Biochemist: The starting design is a 64-residue minibinder against a bacterial GAF domain-containing protein.

Starting design: MKFSKEDQEFLKKLRKFLEKKLKNLKKLLKEIEKADGSEEDKKKEKKTIRLIRELEWKIFIIFN

Target: MAREQKLNLEVFKVVCKALSHSDDLTTMAEHFTQLLVGVLEIKGSTIFVLNPETKELEILASFGLSTAYLNKGPVMLDKGICAFAAEEPIIIPDVSKDDRLAYPEEAKKERIRSIVSVCIPFRDHIIGGLRLYHNQSWYISEEDLSYLLLLAENLGLLIMFTRLVRTLESINQVMANVPKELNFPFIQKE

Predicted complex (target, then binder):
């Protein structure tokens, strides 16, 4: 049975426009999770950012999930339902029939019945994850999945660019606060 | 994906800009390591090391 398409070009434009007008990355990510939950009519959504040193997926934003579930334990890029080798979406229409979850009892307590997990890419690299959660058995349509993958690509661009700008700002602060007596001739106006 | 000649020139300039920032951070770290090791110097040293790691990773992701 085909699933109803809920993501389309018009919704995609609205989501991308909202992402471009937000003041900071966390606020943008919060709006993104809220919009996905509303448009898809699902239980919740979480955006993770990869810590490349620990391989943990750290929560950037989440909507529709309890703090108990969000604090269940570390989410690892190389464990659980992440699809590292093929970077393919993971679709679990019914968690009671799938043994890939790292935290199955916590999912049960949270009333999570189905999960869709996609990687957030930047070029050929994984820099985060996007997860969708529903409280009933759910199979995302191919069309919605295609739009979700495009949204994840755009989110990856935004995350990388925003974090690069913040890193450069921090570098400028460190360079500007160097005492004159240490003579750093490589410090220049930007 | 094929980039226009103009896009390739931009990416080359971006890479040079980021690598220059990285080089300057590494020079700063060496100068801080020569200092007396005050608490302020130790704090700046840790921050500089973190920024070097962050920028190195971002250069790798963007260009490789």
């Amino acid at each position: 049975m085909a699933r109803e398409q809920k993501l389309n070009l018009e919704v995609f434009k609205v989501v991308c426009k909202a992402l471009s007008h937000s003041d900071d990355l966390t606020t943008m990510a919060e709006h993104f999770t809220q919009l996905l939950v509303g448009v898809l009519e699902i239980k919740g959504s979480t955006i993770f950012v990869l810590n490349p040193e620990t391989k943990e997926l750290e929560i950037l934003a989440s909507f529709g999930l309890s703090t108990a579930y969000l604090n269940k334990g570390p989410v690892m890029l190389d464990k659980g339902i992440c699809a590292f080798a093929a970077e393919e979406p993971i679709i679990i229409p019914d968690v009671s029939k799938d043994d890939r979850l790292a935290y199955p009892e916590e999912a049960k307590k949270e009333r999570i019945r189905s999960i869709v997990s996609v990687c957030i890419p930047f070029r050929d690299h994984i820099i985060g994850g996007l997860r969708l959660y529903h409280n009933q058995s759910w199979y995302i349509s191919e069309e919605d999945l295609s739009y979700l993958l495009l949204l994840a690509e755009n989110l990856g661009l935004l995350i990388m660019f925003t974090r690069l700008v913040r890193t450069l700002e921090s570098i400028n602060q460190v360079m500007a606060n160097v005492p004159k007596e240490l003579n750093f001739p490589f410090i220049q106006k930007e | 994906m094929k980039f226009s000649k103009e896009d390739q020139e931009f990416l080359k300039k971006l890479r040079k800009f980021l690598e220059k920032k990285l080089k300057n951070l590494k020079k700063l770290l060496k100068e801080i390591e020569k200092a007396d090791g005050s608490e302020e110097d130790k704090k700046k040293e840790k921050k500089t090391i973190r920024l070097i790691r962050e920028l190195e990773w971002k250069i790798f992701i963007i260009f490789n």

How does it sit?

Structural biologist: Two binder helices lie along a target helix bearing L164, L168, I171 and V174. At one end, binder I61 meets target F122, H125 and M160; at the other, binder L28 reaches a target loop at V178 and F184. All structures and binding outcomes here are computed, not measured. Each design modifies the best so far, which I call the parent.

Biochemist: Tell me if the binder changes K58P and I61A compromise binding.

Structural biologist: K58 rests against target R163 and L164, and I61 against F122, H125 and M160. Yes, predicted binding is severely compromised, with no reliable placement on the target. Proline may distort the second helix while alanine removes packing, but I can't separate their effects.

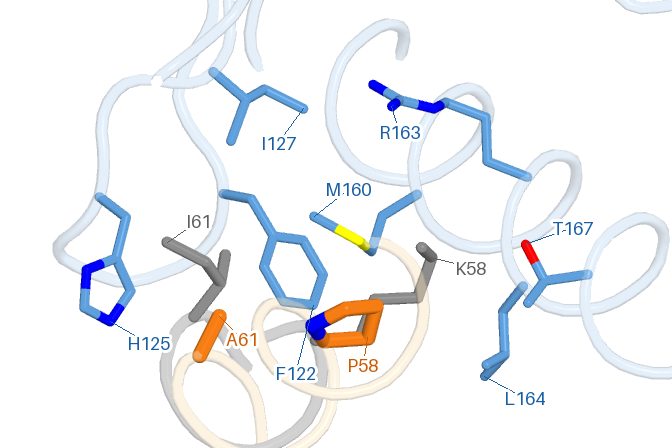
I61A and K58P, with old side chains gray, new ones orange and target residues, including F122, H125, M160 and L164, blue. Each close-up shows one of several predicted models, with close polar atoms joined by dashes; the discussion ignores those that don't recur across predictions.

Biochemist: What's the binding verdict on L51I with I61P?

Structural biologist: L51 touches target S170, I171 and V174, and I61 the F122 patch. The prediction is essentially unchanged, so the parent stays. I51 keeps the same partners, while P61 makes a backbone hydrogen bond to target H125. The binder shifts, losing its hydrogen bond to target T167 but bringing its F3 and L14 onto target R123 and L164, which may compensate.

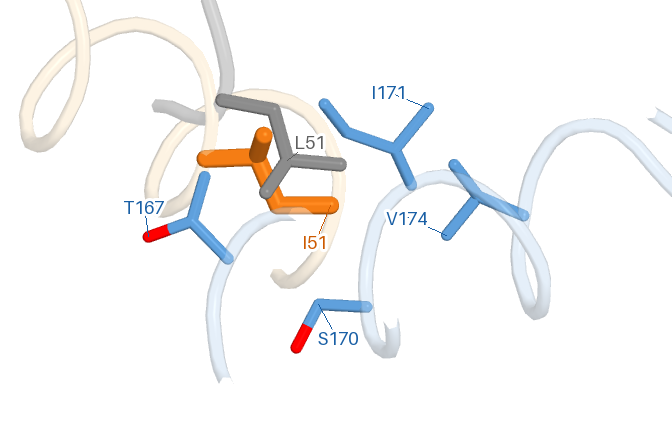
L51I beside target S170, I171 and V174.

Biochemist: What's the likely effect of R53K with I61L?

Structural biologist: Binder R53 forms a salt bridge with target E53, and I61 sits on the F122 patch. A gain in binding is predicted, making this the parent. K53 keeps the bridge and also packs against that glutamate. L61 adds target I127 and a backbone hydrogen bond to R123. Leucine's shape may fit better, though either change could contribute.

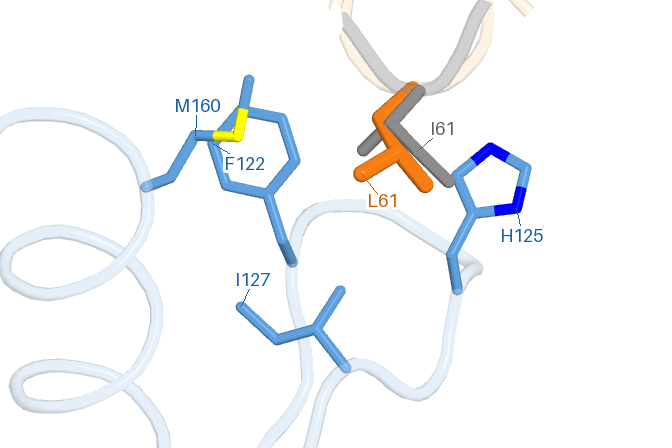
I61L among target F122, H125, I127 and M160.

Biochemist: Do L25Q and E54K compromise binding?

Structural biologist: L25 lies against target I171, and E54 hydrogen-bonds to target T167. Yes, expected binding falls sharply, and no convincing complex emerges. Glutamine puts a polar group on a hydrophobic surface, while lysine reverses a charge at a hydrogen-bonding position; either could be responsible.

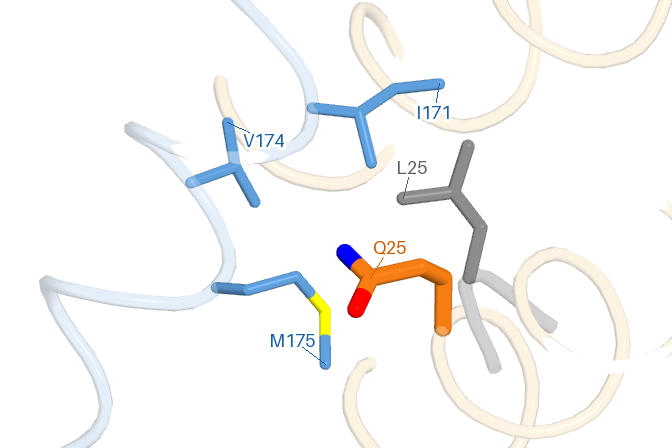
L25Q, laid onto the parent's pose, near target I171, V174 and M175.

Biochemist: What's the verdict on K58I with L61R?

Structural biologist: In this parent, K58 touches target M160, R163 and L164, and L61 covers the F122 patch. Very unfavorable: much weaker predicted binding. The new contacts are uncertain. Arginine probably suits that largely nonpolar patch poorly, and isoleucine lacks lysine's flexible reach.

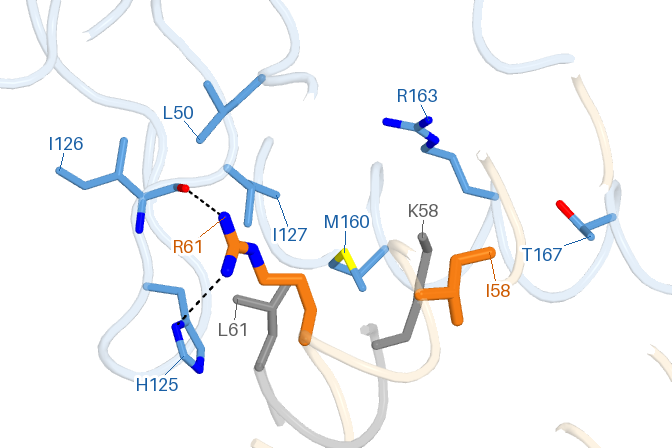
L61R and K58I with target H125, I127, M160 and R163.

Biochemist: What's the likely effect of E40K with D41I?

Structural biologist: Neither original residue has a steady target contact. Predicted binding is stronger, and both changes carry forward. I41 settles against target P179 and L182, while K40 only grazes P179. Binder K44 also gains target P179, and binder L55 gains I171. Hydrophobic packing on the loop is a plausible reason, though the altered charge may help too.

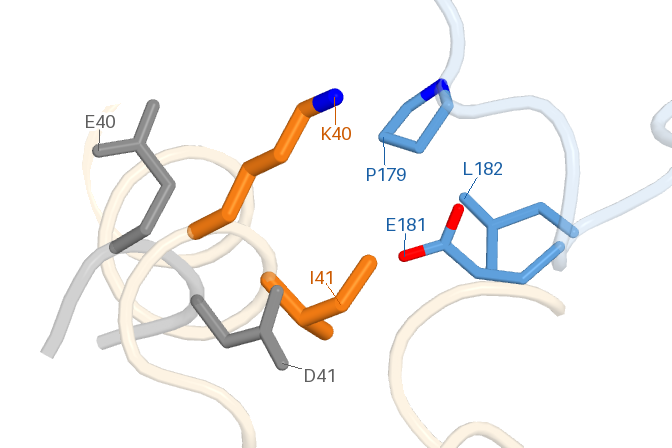
D41I and E40K beside target P179, E181 and L182.

Biochemist: Tell me if K47E with F60Y compromises binding.

Structural biologist: K47 leans on target V174, and F60 on target H125. No, predicted binding is about the same, and the parent stays. Both replacements keep those partners, although binder L55 loses target I171. The contact at 47 may depend more on side-chain carbons than on charge.

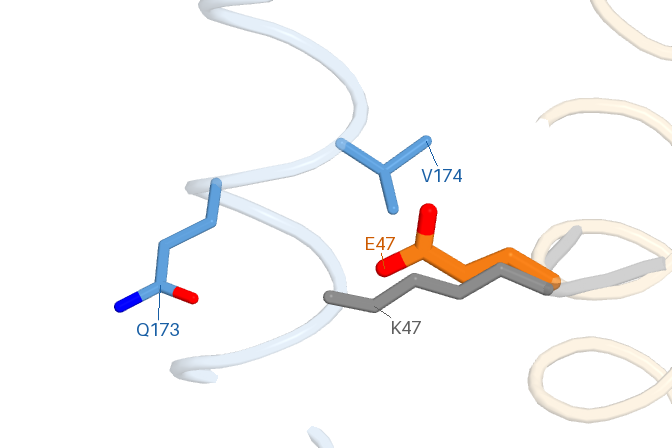
K47E near target Q173 and V174.

Biochemist: What's the verdict on F60Y with K20R?

Structural biologist: F60 touches target H125, while K20 has no consistent partner. Indifferent: no real change in modelled binding, so neither is kept. R20 merely brushes target E190, and Y60 stays on H125, which seems to accept either aromatic ring.

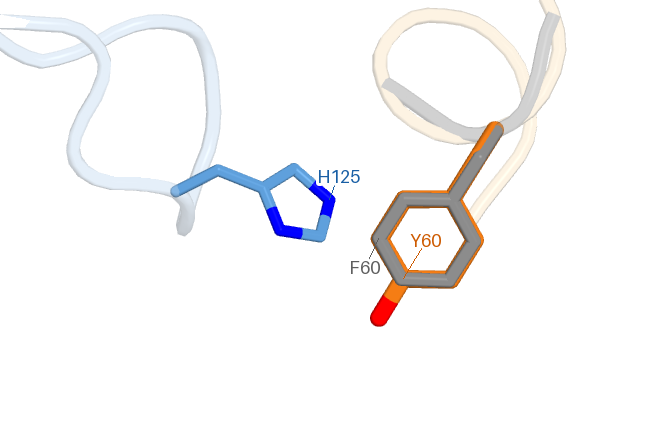
F60Y beside target H125.

Biochemist: What should I expect from L51A with L55F?

Structural biologist: Both leucines touch target I171, and L51 also meets S170 and V174. A large loss in binding is expected, with no dependable pose. Alanine may leave a gap in the middle of the interface, while phenylalanine may crowd the neighboring space.

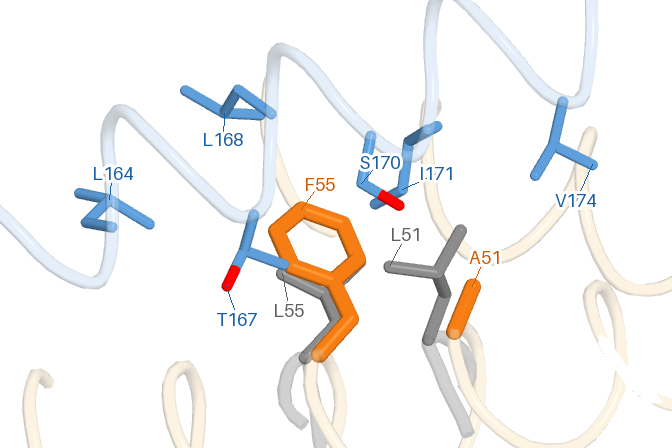
L55F and L51A with target L168, S170, I171 and V174.

Biochemist: Do K27L and L61D compromise binding?

Structural biologist: K27 rests on target F184, and L61 on F122, H125, I127 and M160. Yes, predicted binding is far weaker. L27 retains F184, but D61 loses F122, I127 and the backbone hydrogen bond to target R123. I suspect the short, charged aspartate, which is costly to bury against nonpolar residues.

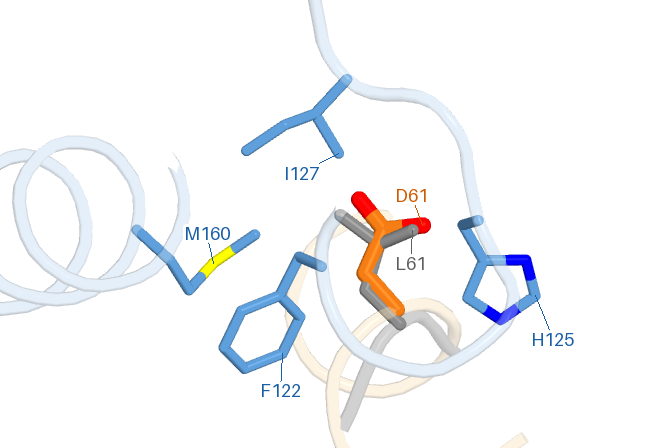
L61D among target F122, H125, I127 and M160.

Biochemist: What's the binding verdict on L18F with L61M?

Structural biologist: L18 contacts target L168, and L61 the F122 patch. Unfavorable: weaker computed binding. F18 adds target L164, but M61 keeps only H125 and M160, and binder K58 and I62 both lose M160. Hydrophobicity alone may not suffice at 61, although the larger ring at 18 could share the blame.

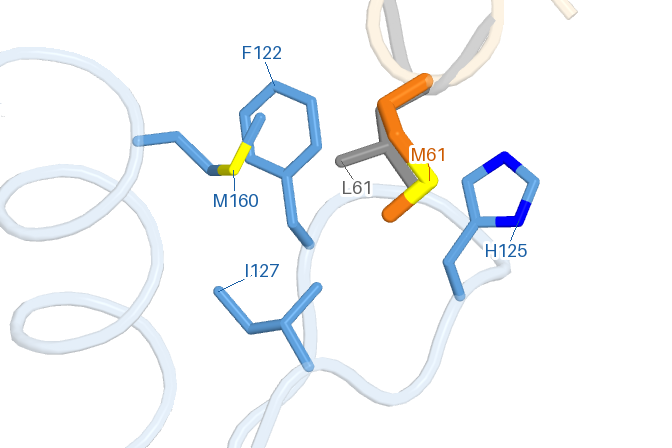
L61M with target F122, H125, I127 and M160.

Biochemist: What's the likely effect of L28Y with A35E?

Structural biologist: L28 nestles among target M175, V178 and F184, while A35, in a binder loop, skims target L182. The predicted effect is a loss in binding. Y28 trades those partners for target V174 and I187, and E35 lies against L182. Tyrosine may be too bulky for the space leucine occupies.

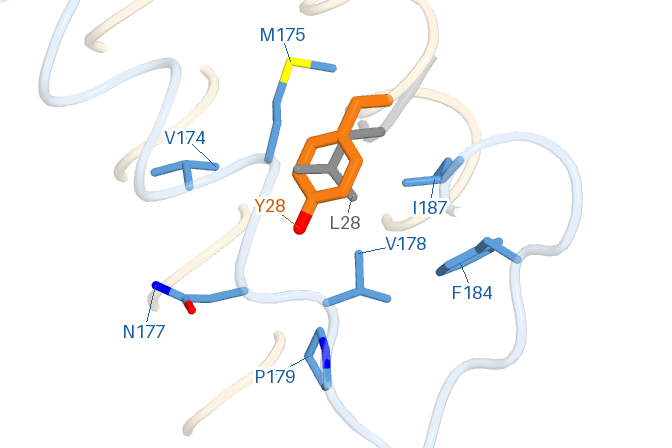
L28Y near target V174, M175, V178, F184 and I187.

Biochemist: Tell me if I41K with K58S compromises binding.

Structural biologist: I41 covers target P179 and L182, and K58 spans M160, R163 and L164. Yes, predicted binding drops. K41 scarcely reaches L182, and S58 only brushes M160 and L164. Binder E54 swaps its hydrogen bond to target T167 for a salt bridge with R163. Thinner packing at both sites probably outweighs that bridge.

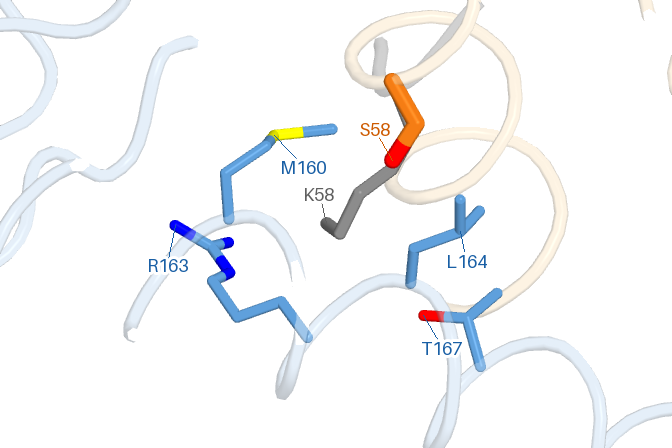
K58S beside target M160, R163, L164 and T167.

Biochemist: What's the verdict on L51E with L55F?

Structural biologist: These are the two leucines against target I171. Strongly unfavorable: far weaker predicted binding, and the binder can't be placed with confidence. Burying glutamate there is plausibly costly. However, L55F also accompanies L51A, so phenylalanine could be driving both losses.

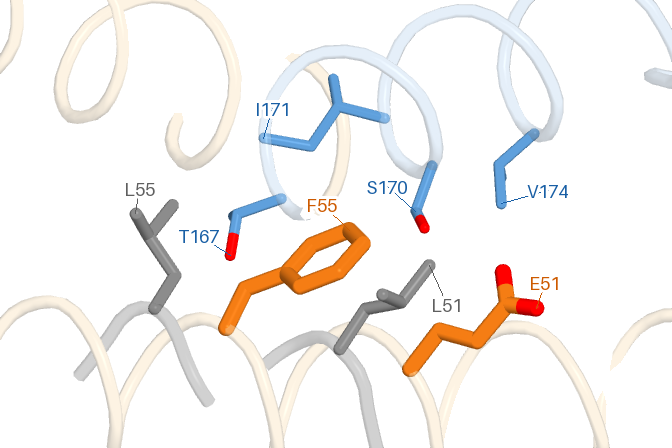
L55F and L51E with target T167, S170, I171 and V174.

Biochemist: What's the likely effect of D7E with I41E?

Structural biologist: D7 has no lasting target contact, while I41 sits on target P179 and L182. Binding is expected to weaken. Neither glutamate engages the target steadily, and binder K44 and L55 lose their packing on P179 and I171. Since the change at 7 is conservative, this points to the value of a hydrophobic residue at 41.

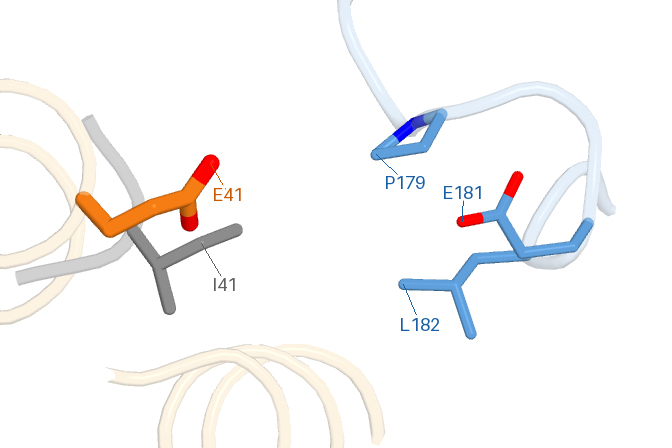
I41E near target P179, E181 and L182.

Biochemist: Do L61A and F63Y compromise binding?

Structural biologist: L61 fills the target's F122 patch, and F63 just grazes target R123. Yes, modelled binding weakens. Y63 remains peripheral, and A61 contacts only H125, through packing and a backbone hydrogen bond. Binder W57 picks up target I127 and M160, apparently without making up for the missing leucine.

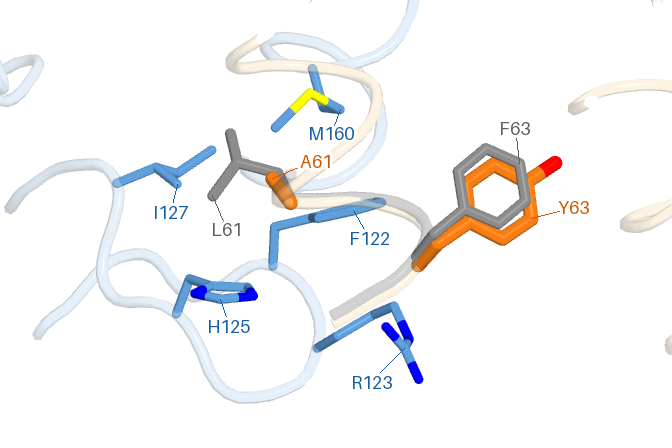
L61A and F63Y with target F122, R123, H125, I127 and M160.

Biochemist: Which design is best overall?

Structural biologist: The one carrying E40K, D41I, R53K and I61L. Its predicted binding is far better than the starting design's, and its interface is modelled with confidence.

Final design: MKFSKEDQEFLKKLRKFLEKKLKNLKKLLKEIEKADGSEKIKKKEKKTIRLIKELEWKIFLIFN

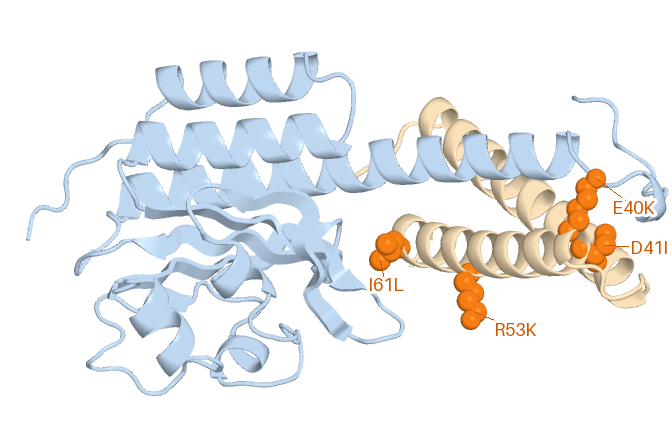
The whole final complex, with the target pale blue, the binder pale orange and side chains that differ from the start as orange spheres.

Biochemist: So what does this target want from a binder?

Structural biologist: The predictions favor well-fitted hydrophobic side chains in three areas. At one end, binder L61 covers target F122, H125, I127 and M160, with the long K58 side chain alongside. In the middle, binder L25, L51 and L55 gather around target I171. At the other end, binder L28 and I41 meet the target loop from V178 to F184. The best design also retains polar links from binder K21, K53 and E54 to target N172, E53 and T167, respectively. There seems to be room for either charge at binder position 47, and for phenylalanine or tyrosine at 60.

Biochemist: And what should a binder avoid?

Structural biologist: The predictions disfavor designs with charge at 41, 51 or 61, alanine at 51 or 61, methionine at 61, or large rings at 28 or 55. They also disfavor those replacing K58 with proline, isoleucine or serine, or combining L25Q with E54K. Proline at 61 is tolerated in one design, where the pose shifts. Because the changes come in pairs, each single-position preference is an inference, but together they favor leucine-sized nonpolar side chains on the target's hydrophobic patches.